# A helical minibinder against an AsnC family regulator

The binder covered a mostly helical surface near the N-terminus of an AsnC family transcriptional regulator from Pseudomonadota, along with a loop near its C-terminus. Exposed leucines lay among polar and charged side chains there, and the 63-residue minibinder met them with two helices. All structures here were computer models, and all effects on binding were predicted from those models, not measured.

Target sequence: MSDEIDQLLISALMQDSRSSLKTLASLSGLSSPSVAERIRKLEEREVIKGYTVEVDPKAFGYQLQAIIRIRPLPGQLQEVERQIQNIPQFTECDKVTGDDCFIARLHVRSIEQLDSLLDGLNAYAETNTSIIKKSPVKRRLPPMA

Starting binder: QRRHRNLIYLYLFVEAILMRLVRIPDEAKAERMWEAALEFLRKFYTEEQIEAAVRRAEERLRQ

Predicted structure:
């Protein structure tokens, strides 16, 4: 059924999201209009959430990455969340269970920039910062099956 | 690093294409689809990598 065809189409797009409808049709054995319709439905259902490019932040001077645990001070949870959302150097942030902690990923151009950002947050939160030495696994999709 | 990440996607793709091919009753069409899959993969992977992925996928599908 369509589930295996959709998985094939998604896997091809994960390999090269610029694949033409002609290429996807050749891979799947469907017509180009049929492939287009399946992709449209995957997008409508938000199985495919969007298309983007992967860019190396080091190309723009971001030589340092950090993982930051952020524990808001009493009464400051929403203010801390608002601040994190408004600091573009935070590229990811999850609120995790337990002690109302945020765990975030931060990209900075220098140690001085990191210190400046932490100083701003320390008015509202306790922070614990770890500099990233290596990222052995880049962000990727878990297995579809 | 890049090759390692791409190898996981290679394995997923090869399994998907082989699962799809099993359901194509027209053998000539299945052969054209497989040839298209190989042409697609050669843009990104060596022949050795593709062969290893095919062997891996065939072993998994025999279950």
């Amino acid at each position: 059924m369509s589930d295996e065809i959709d998985q094939l189409l998604i896997s091809a797009l994960m390999q090269d999201s610029r694949s033409s409808l002609k290429t996807l049709a050749s891979l799947s054995g469907l017509s180009s209009p049929s492939v287009a319709e399946r992709i449209r439905k995957l997008e409508e259902r938000e199985v495919i959430k969007g298309y983007t490019v992967e860019v190396d932040p080091k190309a723009f001077g971001y030589q340092l990455q950090a993982i930051i645990r952020i524990r808001p001070l009493p009464g400051q949870l929403q203010e801390v969340e608002r601040q994190i959302q408004n600091i573009p150097q935070f590229t990811e942030c999850d609120k995790v269970t337990g002690d109302d902690c945020f765990i975030a990923r931060l990209h900075v151009r220098s140690i001085e920039q990191l210190d400046s950002l932490l100083d701003g947050l320390n008015a509202y939160a306790e922070t614990n910062t770890s500099i990233i030495k290596k990222s052995p696994v880049k962000r990727r999709l878990p297995p579809m099956a | 690093q890049r090759r390692h990440r791409n190898l996981i996607y290679l394995y997923l793709f090869v399994e998907a294409i082989l699962m799809r091919l099993v359901r194509i009753p027209d053998e000539a069409k299945a052969e054209r689809m497989w040839e298209a899959a190989l042409e697609f993969l050669r843009k990104f992977y060596t022949e050795e990598q593709i062969e290893a992925a095919v062997r891996r996928a065939e072993e998994r599908l025999r279950q």

Each trial made one swap in the working design, the best sequence up to that point, and was compared with it.

## The leucine patch and the G29 loop

Trial 1. Introducing A to F at position 37 was predicted to lower binding. In the binder's second helix, the alanine had only grazed target L27, and the phenylalanine packed against it. However, binder F13 lost target L8 and L27, and binder A16 lost target L8. The added ring probably displaced packing that was already in place. The swap was dropped.

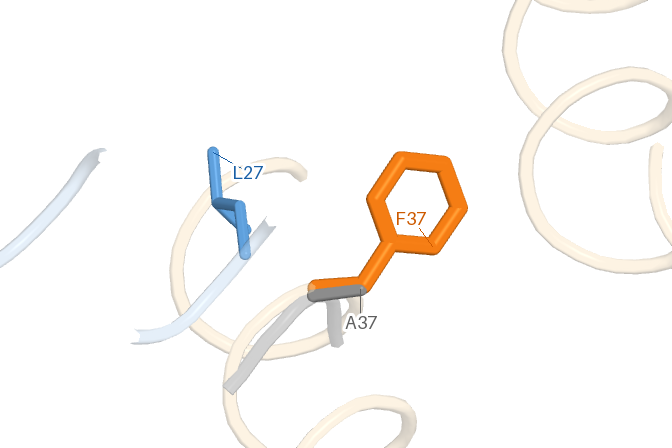
A to F at position 37 beside target L27, with the old side chain gray, the new one orange and target residues blue. Here and below, any dashes link polar atoms that lie close in one sampled model; the discussion ignores those that don't recur across predictions.

Trial 2. Against the target, I to W at position 17 made for a worse binder in the model. This first-helix position rested on target L8 with either side chain, and binder A16 gained a contact with target Q7. Tryptophan may have been too bulky, though the contacts did not explain the loss. Isoleucine stayed.

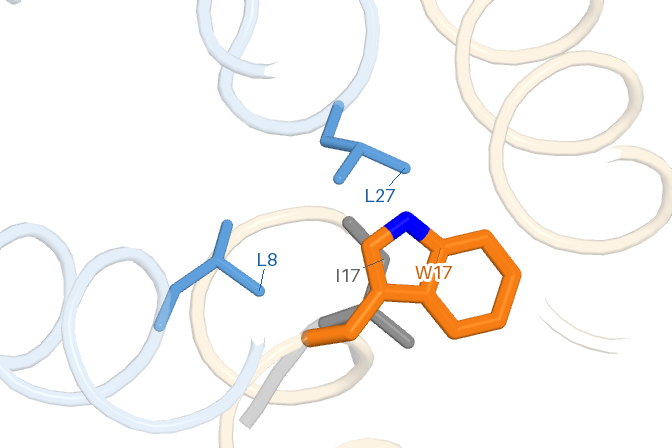
I to W at position 17, with target L8 and L27.

Trial 3. When K to L at position 29 was modelled, it came out far behind the working design. The lysine, in the second helix, had lain against target G29 and hydrogen-bonded to its backbone. Leucine cannot make that side-chain bond, and the variant could not be placed reliably on the target. This suggested that the exposed backbone favored a polar partner, and lysine was retained.

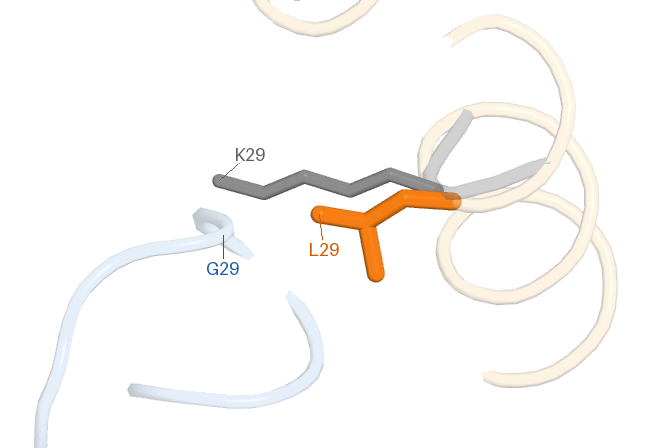
K to L at position 29 near target G29, with the variant overlaid on the earlier design's pose.

Trial 4. For I to M at position 17, the computed result was a gain in binding over the working design. Isoleucine had touched target L8, whereas methionine reached both L8 and L27. An unbranched, flexible hydrophobic chain plausibly settled more easily against these leucines, although the extra contact need not have been the cause. M17 entered the working design.

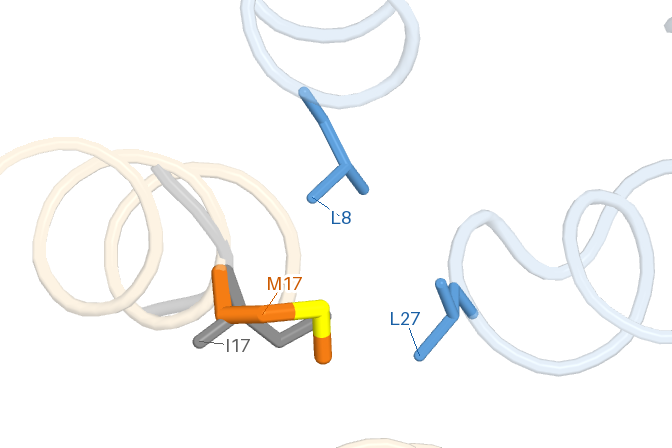
I to M at position 17, with target L8 and L27.

## The C-terminal loop and the polar rim

Trial 5. The variant with I to Y at position 8 was expected to bind more strongly. The isoleucine, early in the first helix, had packed against target R140. Tyrosine kept that contact, extended to target L141 and hydrogen-bonded to the L141 backbone. A ring tipped with a hydroxyl can both cover a loop and pair with its exposed main chain, which apparently outweighed a lost backbone hydrogen bond between binder Y9 and target Q15. Y8 was carried forward alongside M17.

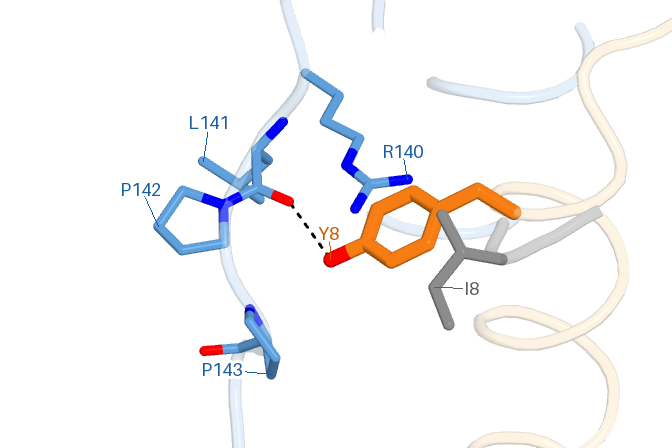
I to Y at position 8, with target R140, L141, P142 and P143.

Trial 6. Applied to the working design, Y to N at position 45 disfavored predicted binding. From the loop after the second helix, the tyrosine had packed on target Q15 and hydrogen-bonded to it. Asparagine hardly reached Q15, and binder F44 lost its contact there too. Polarity without the length of tyrosine seemed insufficient, and Y45 stayed.

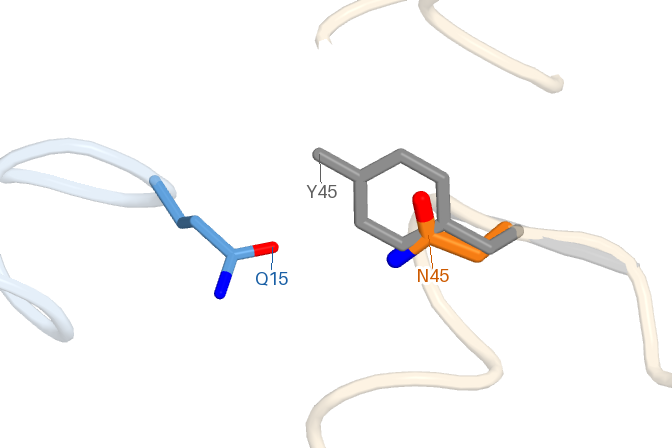
Y to N at position 45, with target Q15.

Trial 7. Introducing R to M at position 23 left modelled binding essentially intact. The first-helix arginine had packed against target E4 and formed a salt bridge with it. Methionine preserved only the packing. The charge pair therefore appeared to add little, perhaps because water competed for it. With no gain, arginine remained.

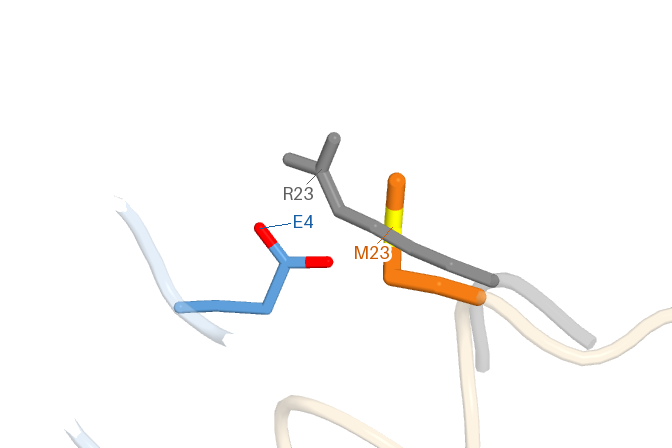
R to M at position 23, with target E4.

Trial 8. F to L at position 44 made for a weaker predicted binder. At the end of the second helix, the phenylalanine had covered target Q15 and D16, while leucine reached only Q15. Binder Y9 and F13 picked up contacts with Q15, but these did not make up the difference. A broad, flat ring probably spanned this rim better, so F44 was kept.

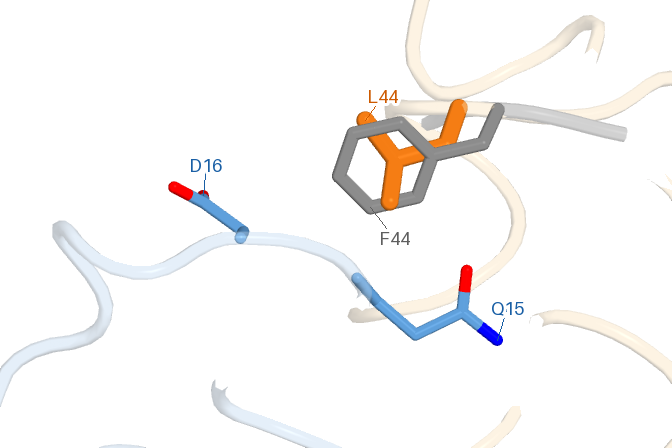
F to L at position 44, with target Q15 and D16.

## The faces of the two binder helices

Trial 9. Once modelled, R to Q at position 20 fell behind the working design. This first-helix arginine had packed on target E4, I5 and L8, formed a salt bridge with E4 and hydrogen-bonded to the backbone of target S28. Glutamine held on to L8 and the backbone bond but lost E4 and I5. The missing charge, the shorter reach or both could have been responsible. The swap was set aside.

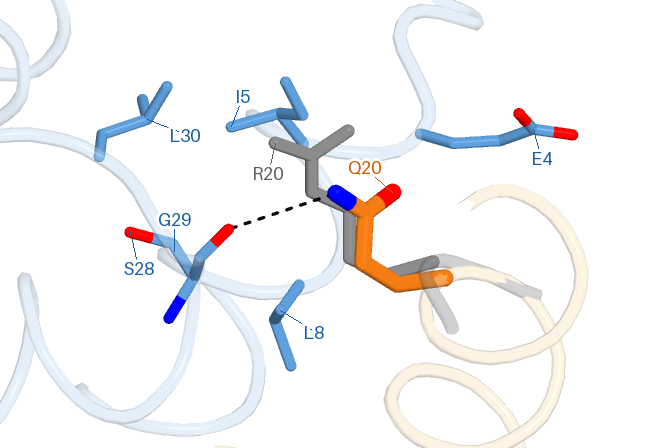
R to Q at position 20, with target E4, I5, L8 and S28 among the residues drawn.

Trial 10. Binding was computed for F to L at position 40, and the result was a loss relative to the working design. From the second helix, the phenylalanine had spread across target A12, Q15, D16, T23 and L27. Leucine touched only D16. It was still hydrophobic but seemed too small to fill the space between these target segments, and F40 stayed.

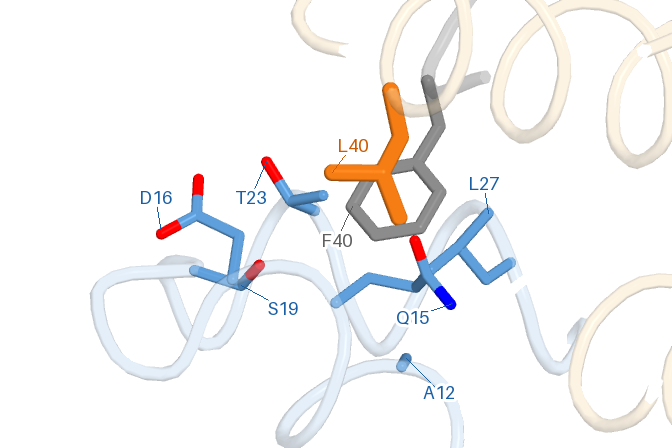
F to L at position 40, with target A12, Q15, D16, S19, T23 and L27.

Trial 11. The variant with A to M at position 16 was predicted to bind less strongly. The first-helix alanine had sat against target L8. Methionine added target Q7, but binder R20, a helical turn away, stopped packing on target E4. The larger side chain may have disturbed that neighbor, so alanine was retained.

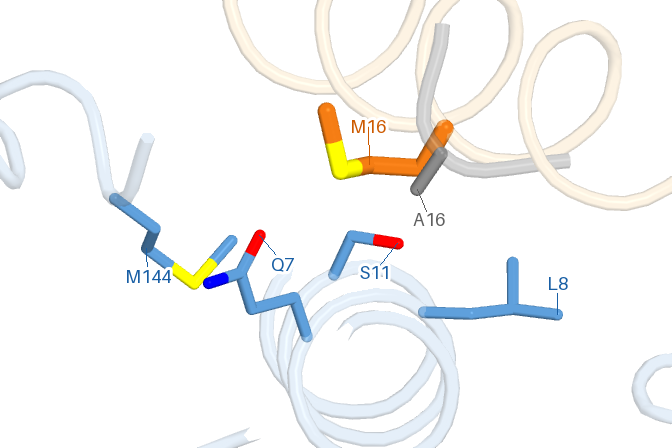
A to M at position 16, with target Q7, L8, S11 and M144.

Trial 12. Applied to the working design, M to F at position 17 was about neutral for computed binding. Phenylalanine packed on target L8 but lacked methionine's contact with L27. That contact alone therefore could not account for the earlier gain, and the contacts did not show why this ring was tolerated when tryptophan was not. M17 remained.

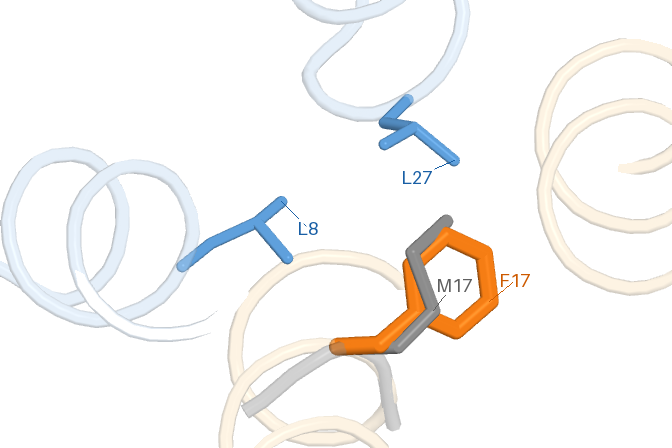
M to F at position 17, with target L8 and L27.

## The polar and aromatic contacts around the site

Trial 13. Introducing Y to L at position 8 sharply lowered predicted binding. The tyrosine's packing on target R140 and L141 and its bond to the L141 backbone disappeared, and leucine made no lasting contact with the target. Binder R20 also lost its packing on target E4. Both aliphatic residues tried here trailed tyrosine, pointing to its ring, its hydroxyl or both. Y8 was kept.

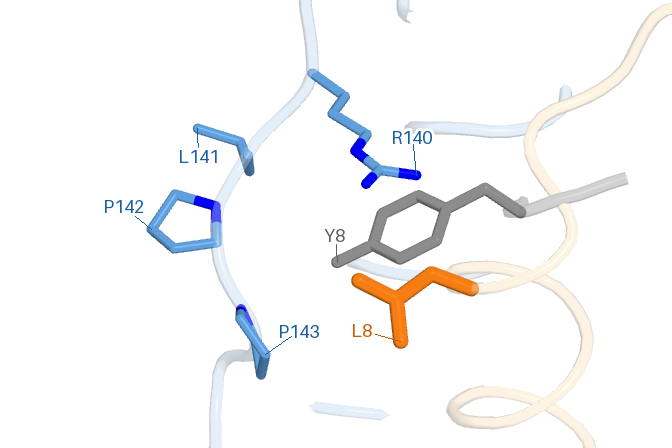
Y to L at position 8, with target R140, L141, P142 and P143.

Trial 14. Against the target, R to M at position 20 made for a far worse binder in the model, with no dependable bound arrangement. Methionine could supply neither arginine's salt bridge to target E4 nor its hydrogen bond to the target S28 backbone. Glutamine had kept the latter and suffered less, suggesting that a hydrogen-bond donor mattered here. R20 stayed.

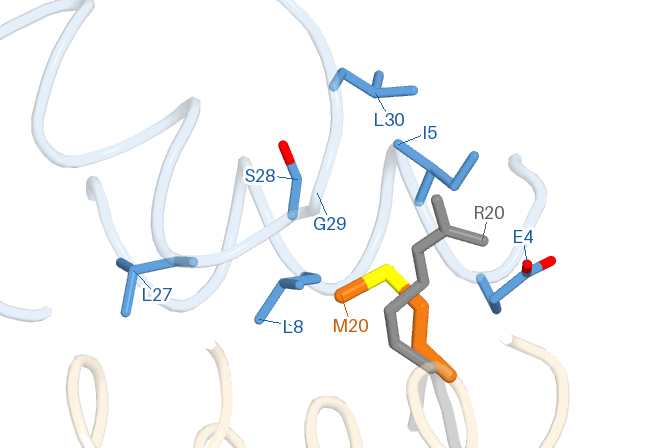
R to M at position 20 near target E4, I5, L8 and S28, with the variant overlaid on the earlier design's pose.

Trial 15. When F to G at position 40 was modelled, it ranked far below the working design. The ring that had spanned target A12, Q15, D16, T23 and L27 was gone, and the binder's placement became uncertain. The decline from phenylalanine through leucine to glycine fitted a need to fill this space, though glycine may also have loosened the helix. The swap was discarded.

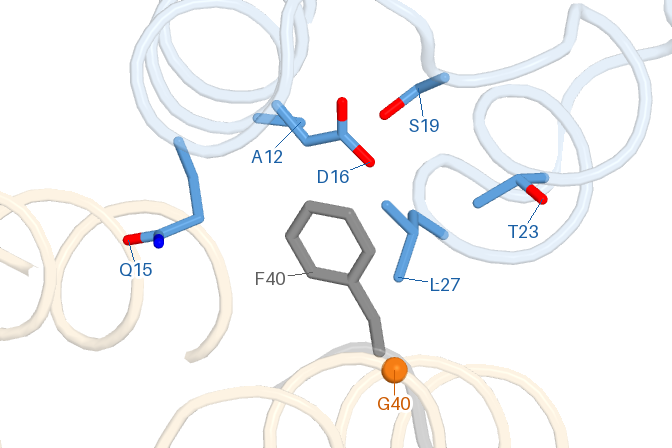
F to G at position 40 near target A12, Q15, D16, T23 and L27, with the variant overlaid on the earlier design's pose.

Trial 16. For R to N at position 23, computed binding was roughly at parity with the working design. Asparagine replaced the packing and salt bridge at target E4 with a hydrogen bond. Charged, hydrophobic and neutral polar residues had all fared alike, so this position appeared permissive. R23 was left in place.

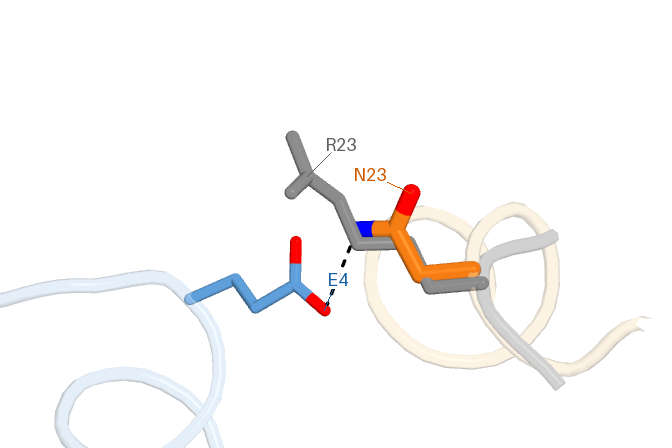
R to N at position 23, with target E4.

## The whole interface

The best design overall carried I to Y at position 8 and I to M at position 17. It was predicted to bind far better than the start, and its interface was modelled with confidence.

Final binder: QRRHRNLYYLYLFVEAMLMRLVRIPDEAKAERMWEAALEFLRKFYTEEQIEAAVRRAEERLRQ

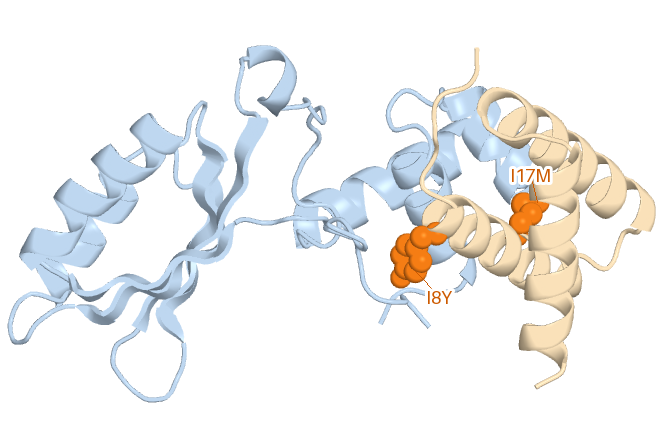
The final complex, with the target pale blue, the binder pale orange and the side chains that differ from the start as orange spheres.

The predictions favored hydrophobic cover over target L8 and L27, supplied in part by binder F13, which was never swapped, and by methionine at position 17, where phenylalanine did about as well. They favored aromatic side chains at binder positions 40, 44 and 45 around target Q15 and D16, with F40 also reaching toward L27. They also favored long hydrogen-bond donors facing exposed target backbone: binder Y8 at L141, R20 at S28 and K29 at G29. Binder R20 paired with target E4 as well, while binder position 23 could give up its charge at little predicted cost.

The models argued against aliphatic replacements for those donors, smaller residues in place of the aromatics, tryptophan at binder position 17, and added bulk at positions 16 and 37, where new contacts came at the expense of existing ones.